Nanobody mutations against a carrier domain-containing protein, round by round

The target is a carrier domain-containing protein from Cystobacterineae: MNQPQLLAGLTRYVAEEILEGDAEDLLPTTPLLELGILNSLETARLMAFVEKQYGIRVPDDAMRVENLSSLKAIADMVYACAQARQA
The starting design is a nanobody, numbered here straight along the chain from 1: EVQLVESGGGLVEAGGSLRLSCVASGLTLIPRHMAWFRQVPGQEREFVSHIRTSSGSTYYADSVKGRFTISRDNAKNAMYLQMNELKPDDTAVYYCAASYGRYVDYRNPDGYRFWGQGTQVTVSS

Predicted structure:
């Protein structure tokens, strides 16, 4: 699993589960927290999806605003978590 | 910053019509849910109408069904409420609202993150 594949999978999840299937205007930099697309409930659901789909458990201390602000930020954080577990 | 601005309110005699507009600015995404609510002082906000922007599906409170029509112009980020056959009981401050998030009951104001300032509609007898 590489970072572009993670980004694509996260994008699909947000579009399908939250935005009713429309990804046309969803960008890697879309401000998910500012727009209310992610809140505490939806973040928990997203992290459960990541664990189920990719086998990666994101630790609580990684769940900070800067890591959750956009799809790109989330993908980078998840990828970093995956890399740390392989080392 | 996301802003919603209502317009088109005013004083009208019973049986008359008004068209409300809600223009959104600062959007990076088209909101997936938009709605009109209304409020009389001392009462809770009452659901009026909802539109799902992806499908165009609409819902109306029973009290306005057949008299009010919600519509949207995605290119202008605008939502409208055509109000016909107005009654004194329609007198209220009308608010537009928007949400991107998922929720179960579109009639519940708690499901909407963004709100306008409101526009007054007064229907005289």
């Amino acid at each position: 699993m590489n970072q572009p594949q993670l980004l694509a999978g996260l994008t699909r999840y947000v579009a399908e589960e939250i935005l009713e299937g429309d990804a046309e205007d969803l960008l890697p930099t879309t401000p998910l927290l500012e727009l209310g697309i992610l809140n505490s409930l939806e973040t928990a659901r997203l992290m459960a999806f990541v664990e189920k789909q990719y086998g990666i458990r994101v630790p609580d201390d990684a769940m900070r605003v800067e890591n959750l602000s956009s799809l790109k930020a989330i993908a980078d954080m998840v990828y970093a978590c995956a890399q740390a577990r392989q080392a | 910053e996301v802003q919603l601005v209502e317009s088109g309110g005013g004083l009208v005699e019973a049986g008359g019509s008004l068209r409300l507009s809600c223009v959104a600015s600062g959007l990076t995404l088209i909101p997936r849910h938009m709605a009109w609510f209304r409020q009389v002082p001392g009462q809770e906000r009452e659901f009026v109408s909802h539109i799902r922007t992806s499908s165009g599906s609409t819902y109306y409170a029973d009290s306005v069904k057949g008299r009010f029509t919600i519509s949207r112009d995605n290119a202008k980020n605008a939502m409208y409420l055509q109000m016909n056959e107005l009654k004194p009981d329609d007198t209220a401050v009308y608010y537009c609202a928007a949400s991107y998030g998922r929720y179960v009951d579109y009639r519940n104001p708690d499901g909407y993150r963004f709100w306008g300032q409101g526009t007054q509609v007064t229907v005289s007898s």
Every structure and every binding outcome below comes from computation, and none has been measured in an experiment.

1. The first mutation is R102Y, in CDR3 of the starting design. Arg102 reaches the target's Glu17, with a hydrogen bond to its backbone, and forms salt bridges with Glu17 and Glu42, while sitting near the like-charged Arg45. The swap trades a long positive side chain for an aromatic one. It is predicted to diminish binding, so the starting design stays the current lead. The model does not settle on a reliable placement for Tyr102, so the contacts cannot say why.

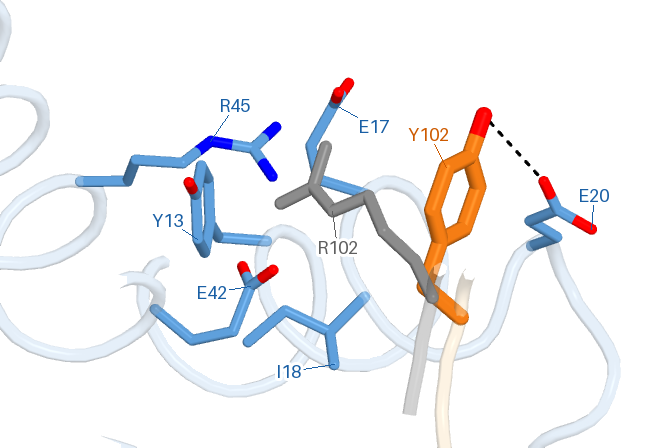
Close-up of R102Y, with the old side chain in gray, the new one in orange and target residues including Glu17, Glu42 and Arg45 in blue. Throughout, dashed lines are the polar contacts of just the one model drawn; the text goes by what most predictions agree on, which may be fewer bonds.

2. This round tries S54N in CDR2. Ser54 hydrogen-bonds to the target's Glu20, and asparagine is also polar but larger. The calculation disfavors the change, and Ser54 stays. No dependable pose comes out for Asn54; the extra size may be awkward beside Glu20, but that is only an inference.

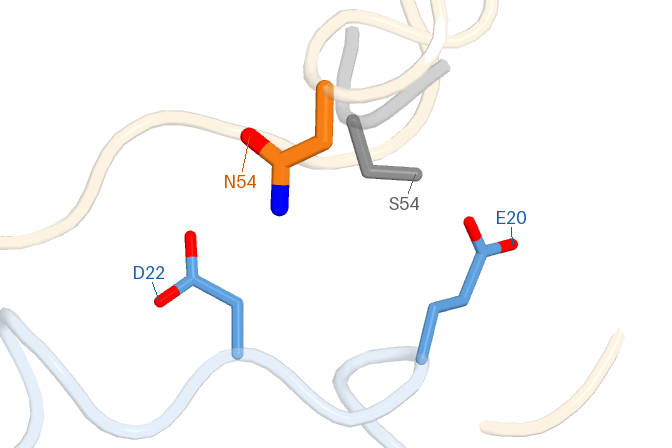
Close-up of S54N, the variant laid onto the earlier design's pose, near target residues Glu20 and Asp22.

3. Next is Y100W, in CDR3. Tyr100 rests against Leu35 and Ile37, two greasy residues of the target, and tryptophan offers a larger aromatic surface. The variant is predicted to bind more weakly than the current lead, which is unchanged. Trp100 has no trustworthy modelled position. Its greater bulk may simply not fit here.

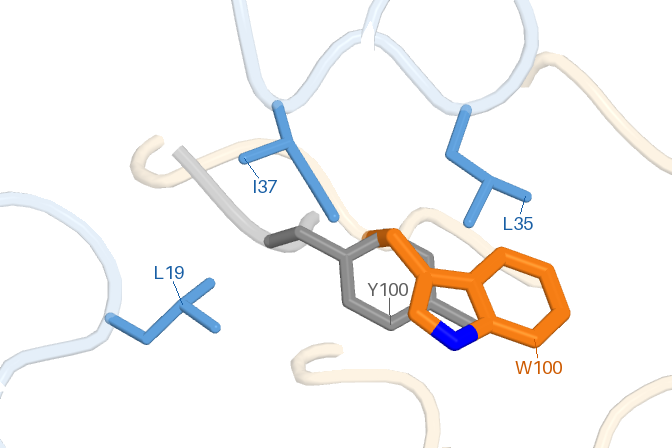
Close-up of Y100W beside target residues Leu19, Leu35 and Ile37.

4. The same position is tested again with Y100K, which puts a flexible, positively charged chain where Tyr100 lies on the target's Leu35 and Ile37. This is computed to be unfavorable, and Tyr100 is kept. Again the model is unsure where the new side chain goes. A likely reason is that a charge gains little from two hydrophobic neighbors.

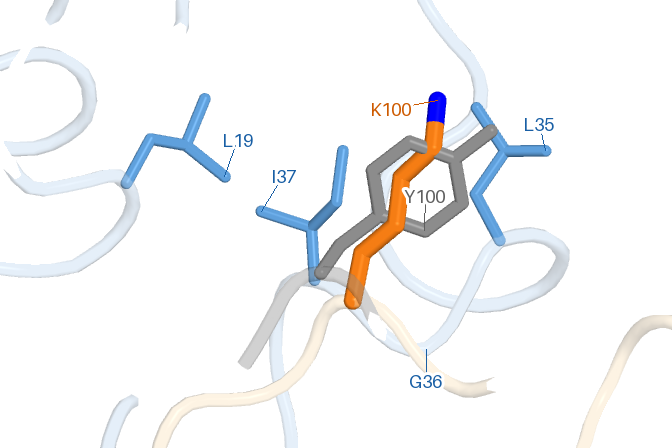
Close-up of Y100K beside target residues Leu19, Leu35, Gly36 and Ile37.

5. Three mutations come together: I30R and R32P in CDR1, and Y100L in CDR3. In the current lead, Ile30 hydrogen-bonds to the target's Asp25 through its own backbone. Arg32 hydrogen-bonds to the backbones of Leu19 and Asp22, lies against both, and forms a salt bridge with Asp25. Tyr100 covers Leu35 and Ile37. The trio is predicted to diminish binding and is dropped. None of the three new residues is placed with confidence, and the round cannot tell which of them is responsible.

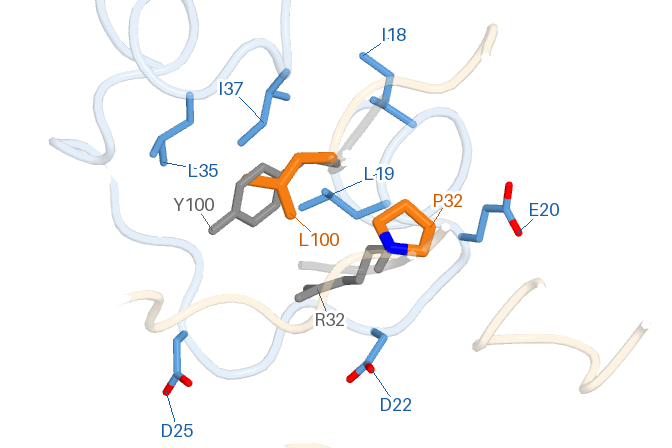
Close-up of Y100L and R32P, with target residues including Leu19, Asp22, Asp25, Leu35 and Ile37.

6. Another trio, all in CDR3: Y100L, G101N and Y103N. Tyr100 is on Leu35 and Ile37 of the target, Gly101 only brushes Ile18 and Gly36, and Tyr103 has no lasting contact. Together they are predicted to bind more tightly, and all three carry forward into the current lead. Leu100 keeps the contacts with Leu35 and Ile37. Asn101 hydrogen-bonds to the backbone of Ile37 and to Glu42, and touches Ile18. Asn103 hydrogen-bonds to the backbone of Glu17 and to Glu42. Meanwhile, Ile30 and Arg32 lose their bonds to Asp25, and Arg102 loses its salt bridge with Glu42. The new polar contacts may outweigh those losses, though the credit cannot be divided among the three.

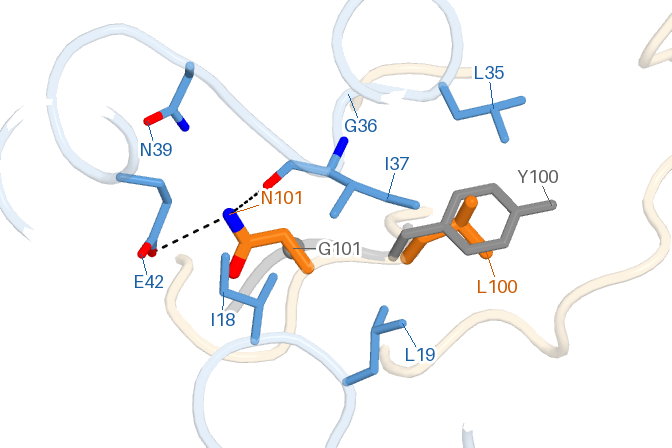
Close-up of Y100L and G101N, with target residues including Ile18, Leu35, Ile37 and Glu42.

7. R113L changes the far end of CDR3. Arg113 hydrogen-bonds to the backbone of the target's Glu34 and lies against Gly36. The calculation disfavors leucine here, and Arg113 remains. Leu113 does find a hydrophobic partner in Leu35, but its side chain cannot hydrogen-bond, which probably costs more than the new contact returns. The binder's Asn101 also loses its bond to the backbone of Ile37 and its packing against Glu42.

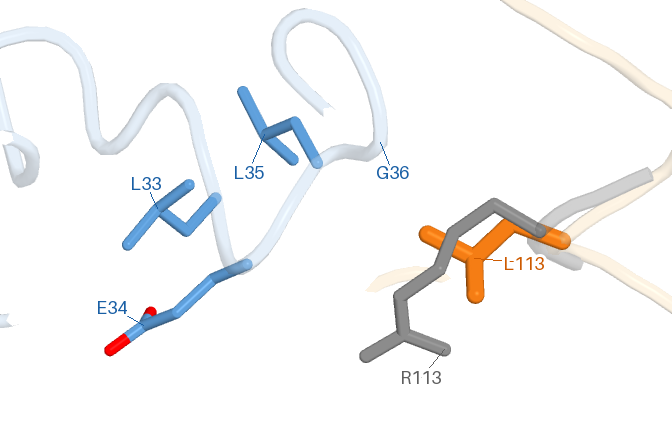
Close-up of R113L beside target residues Leu33, Glu34, Leu35 and Gly36.

8. N101G removes the side chain at position 101. In the current lead, Asn101 hydrogen-bonds to Glu42 and to the backbone of Ile37 on the target, and packs against Ile18 and Glu42. The mutation is predicted to diminish binding by a wide margin, and Asn101 stays. No reliable pose is found for the variant. Glycine has no side chain to make those hydrogen bonds, which is the likeliest explanation.

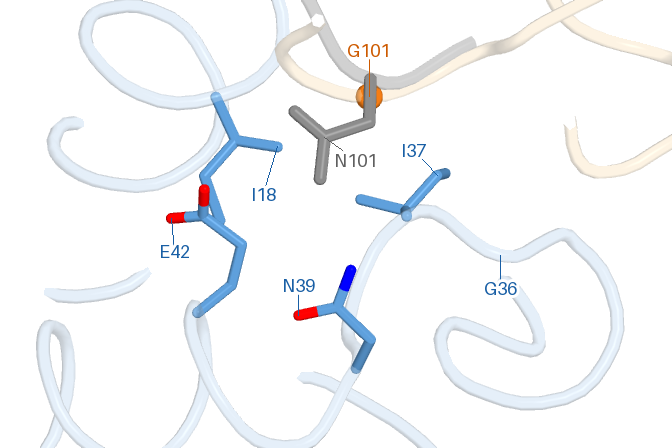
Close-up of N101G, with target residues including Ile18, Ile37 and Glu42.

9. R52P, in CDR2, replaces the arginine that forms a salt bridge with the target's Glu20. Predicted binding is about the same, and the current lead keeps Arg52. Pro52 has no steady contact with the target, and two neighbors in the binder also lose hydrogen bonds: Arg32 to the backbone of Asp22, and Ser54 to Glu20. So much lost for so little effect is not explained by the contacts, though this salt bridge may count for little in the prediction.

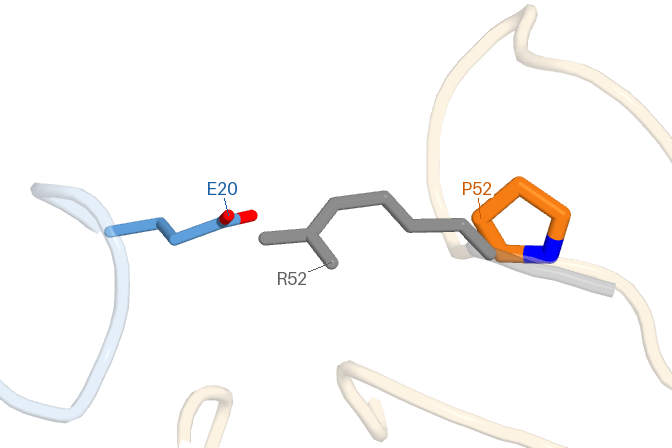
Close-up of R52P beside target residue Glu20.

10. R113Y returns to the arginine that hydrogen-bonds to the backbone of Glu34 and lies on Gly36 of the target. Tyrosine is polar at its tip but uncharged and aromatic. It is computed to be strongly unfavorable, and Arg113 is retained. The model cannot place Tyr113 with any certainty; a rigid ring may be a poor stand-in for arginine's long, flexible chain.

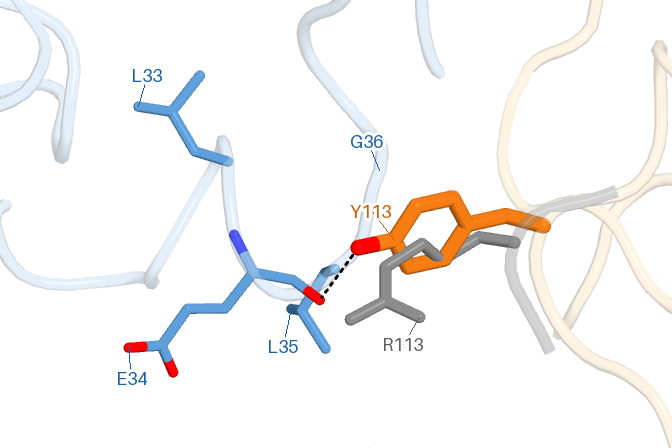
Close-up of R113Y beside target residues Leu33, Glu34, Leu35 and Gly36.

11. R102G strips the side chain from position 102. In the current lead, Arg102 hydrogen-bonds to the backbone of Glu17, packs against Glu17, Ile18 and Glu20, and shares a backbone-to-backbone hydrogen bond with Ile18. The mutation is strongly favored by the calculation, and Gly102 enters the current lead. The bond to Ile18 survives. In CDR1, Leu29 now meets Leu26, and Arg32 packs against Glu20 and Asp22. Perhaps a small residue leaves the rest of the binder freer to settle, but the contacts alone do not prove it.

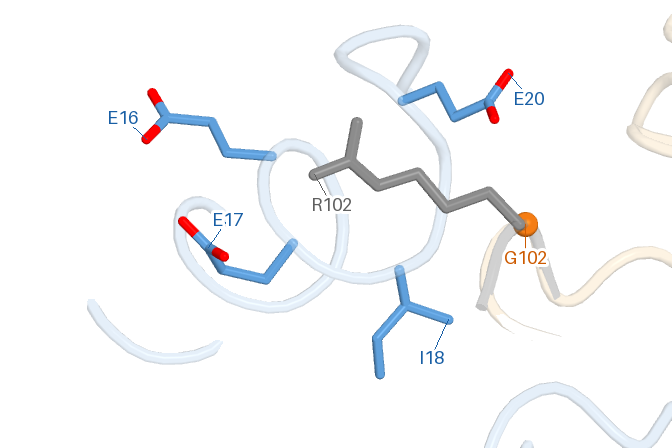
Close-up of R102G beside target residues Glu16, Glu17, Ile18 and Glu20.

12. L100P tests the residue that covers Leu35 and Ile37 of the target. Proline is also nonpolar, but smaller and much stiffer. The variant is predicted to bind far more weakly, and Leu100 stays. No confident placement emerges for Pro100, and its stiffness may well disturb the loop.

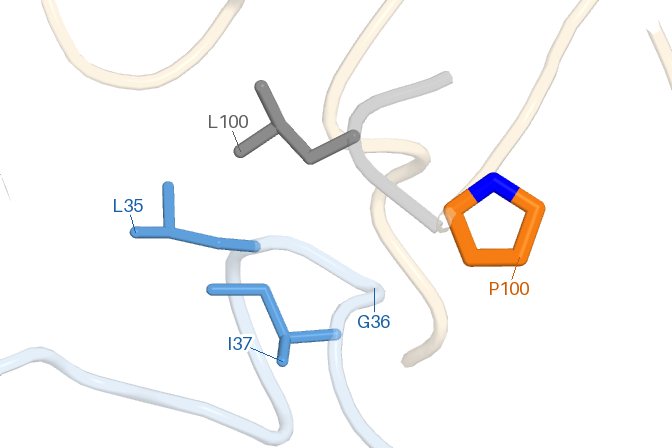
Close-up of L100P beside target residues Leu35, Gly36 and Ile37.

13. N103M puts a long, greasy side chain in place of Asn103, which hydrogen-bonds to Glu42 and to the backbone of Glu17 on the target, and packs against Glu42. It is predicted to diminish binding sharply and is not kept. Met103 lacks a dependable pose. Methionine is a poor replacement for asparagine's hydrogen bonding, which probably matters next to an acidic residue.

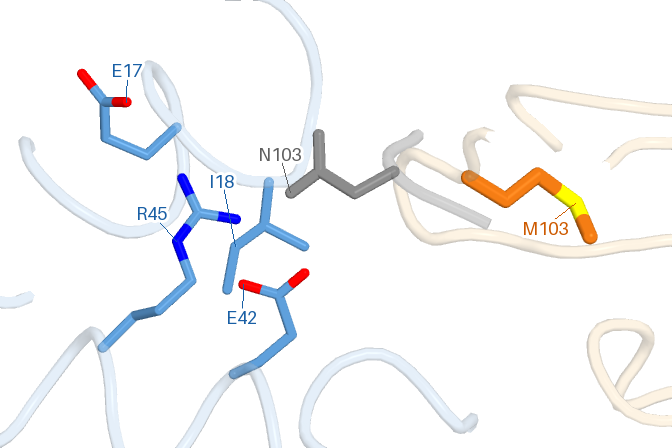
Close-up of N103M, the variant laid onto the earlier design's pose, with target residues including Glu17, Ile18 and Glu42.

14. Three mutations arrive at once: I30K, G102K and N103Y. Ile30 only grazes the target's Asp22, Gly102 has its backbone bond to Ile18, and Asn103 hydrogen-bonds to Glu42 and the backbone of Glu17. The set is strongly disfavored by the calculation, and the current lead stands. Yet Lys30 gains a salt bridge with Asp22, and Lys102 hydrogen-bonds to the backbone of Glu17 and packs against Glu17, Ile18 and Glu20. Tyr103 keeps the bond to Glu17 but loses the one to Glu42. The contacts do not account for so large a drop, and no single mutation can be blamed.

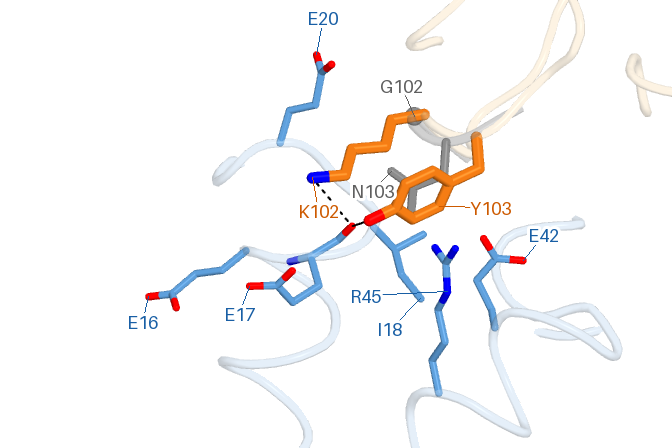
Close-up of G102K and N103Y, with target residues including Glu17, Ile18, Glu20 and Glu42.

15. T28I, in CDR1, swaps a small polar residue that packs against the target's Asp25 for a greasy one. The result is predicted to bind more weakly, so Thr28 remains. Ile28 turns to Leu35 instead, and the binder's Arg32 no longer packs against Asp22. Why a seemingly suitable hydrophobic contact fails to help is not clear from the contacts.

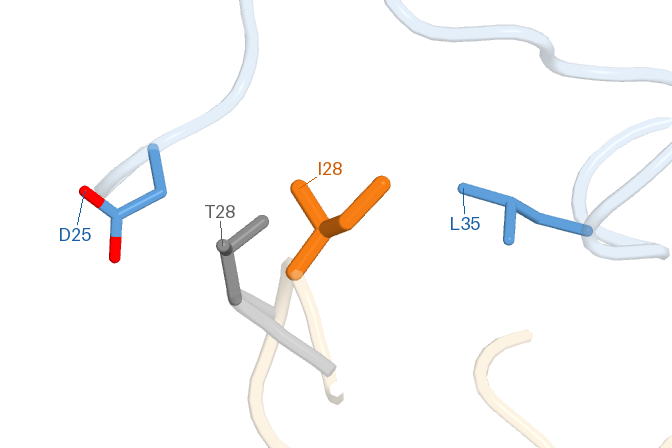
Close-up of T28I beside target residues Asp25 and Leu35.

16. This round joins I30R, R32L and R113K. Ile30 barely reaches Asp22 of the target. Arg32 has a salt bridge with Asp22, hydrogen bonds to the backbones of Leu19 and Asp22, and packing against Leu19, Glu20 and Asp22. Arg113 hydrogen-bonds to the backbone of Glu34 and rests on Leu35 and Gly36. The combination is computed to be unfavorable and is set aside. Arg30 gains a salt bridge with Asp22, but Leu32 keeps only packing against Leu19 and Glu20, and Lys113 only packing against Gly36. The lost polar contacts may explain the result, without showing which replacement matters more.

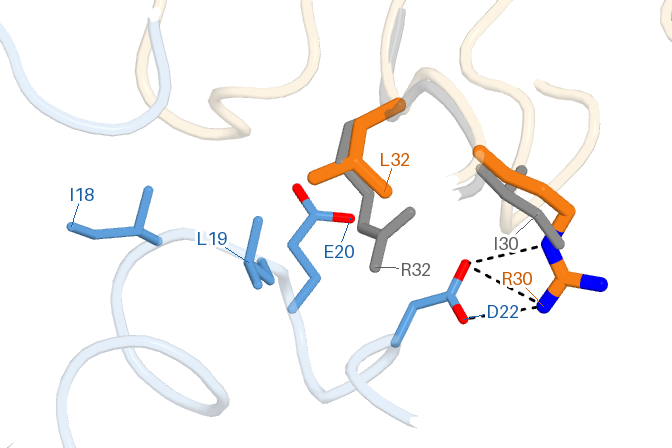
Close-up of R32L and I30R beside target residues Ile18, Leu19, Glu20 and Asp22.

17. I30R is now made alone, at the position where Ile30 has only slight contact with the target's Asp22. It is predicted to boost binding, and Arg30 joins the current lead. The new side chain forms a salt bridge with Asp22, while the binder's Arg32 loses some packing against that same residue. Opposite charges meeting is the probable reason.

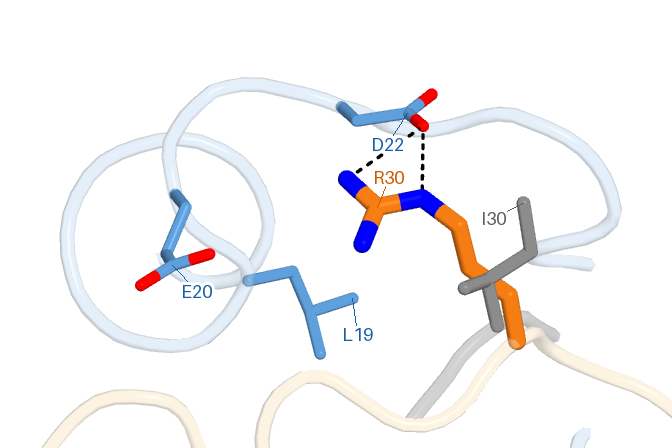
Close-up of I30R beside target residues Leu19, Glu20 and Asp22.

18. T28A, L29V and N101S are tried together. Thr28 lightly touches the target's Asp25 and Leu35; Leu29 packs against Asp25, Leu26 and Ile37; Asn101 hydrogen-bonds to Glu42 and the backbone of Ile37, and packs against Ile18. The trio is predicted to bind much more weakly and is rejected. Ala28 has the same light touch as before, Val29 loses Leu26, and Ser101 is left with faint contacts to Ile18, Gly36 and Ile37. The loss of Asn101's hydrogen bonds is a plausible cause, but the mutations are not separated.

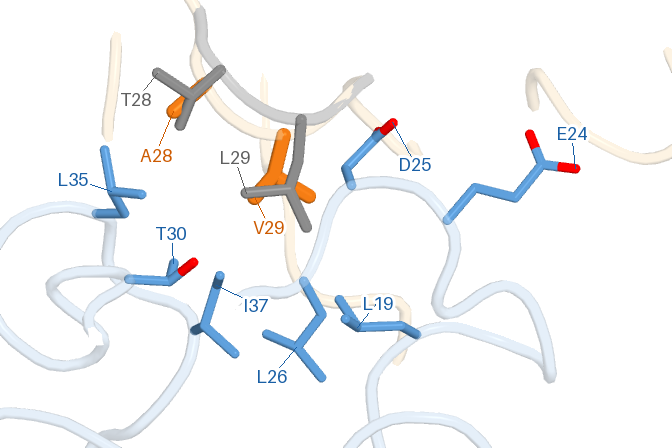
Close-up of L29V and T28A, with target residues including Asp25, Leu26, Leu35 and Ile37.

The best design overall is the lead from round 17. It carries I30R, Y100L, G101N, R102G and Y103N, and is predicted to bind far more tightly than the start: EVQLVESGGGLVEAGGSLRLSCVASGLTLRPRHMAWFRQVPGQEREFVSHIRTSSGSTYYADSVKGRFTISRDNAKNAMYLQMNELKPDDTAVYYCAASLNGNVDYRNPDGYRFWGQGTQVTVSS

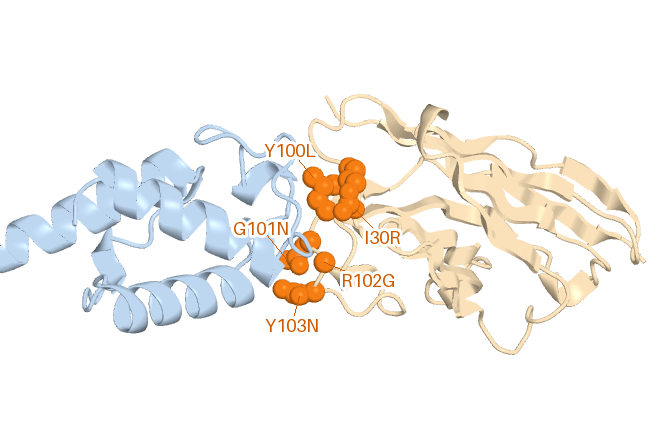
The whole final complex, target in pale blue and binder in pale orange, with the side chains that differ from the start as orange spheres.

What does this target want from a binder? The predictions favor a greasy contact with Leu35 and Ile37, ringed by polar and positive groups that answer its acidic residues. At 100, leucine works within the lead, while proline there, and tryptophan or lysine in place of the original tyrosine, are disfavored. Positions 101 and 103 favor asparagine, which hydrogen-bonds to Glu42 and to the target's backbone; avoid glycine at 101 and methionine at 103. At 102, glycine is strongly preferred to arginine, and bulkier choices have not helped, though lysine was tried only in company.

Arginine suits 30, facing Asp22, and 113, reaching the backbone of Glu34; leucine and tyrosine are poor substitutes at 113. Keeping Arg32 looks prudent, but its replacements were only tested alongside other mutations, as was that of Leu29. Keep Thr28 rather than isoleucine, and Ser54 rather than asparagine. Arg52 seems replaceable, at least by proline. Phe114, which packs against Leu35, was never varied, so its importance remains open.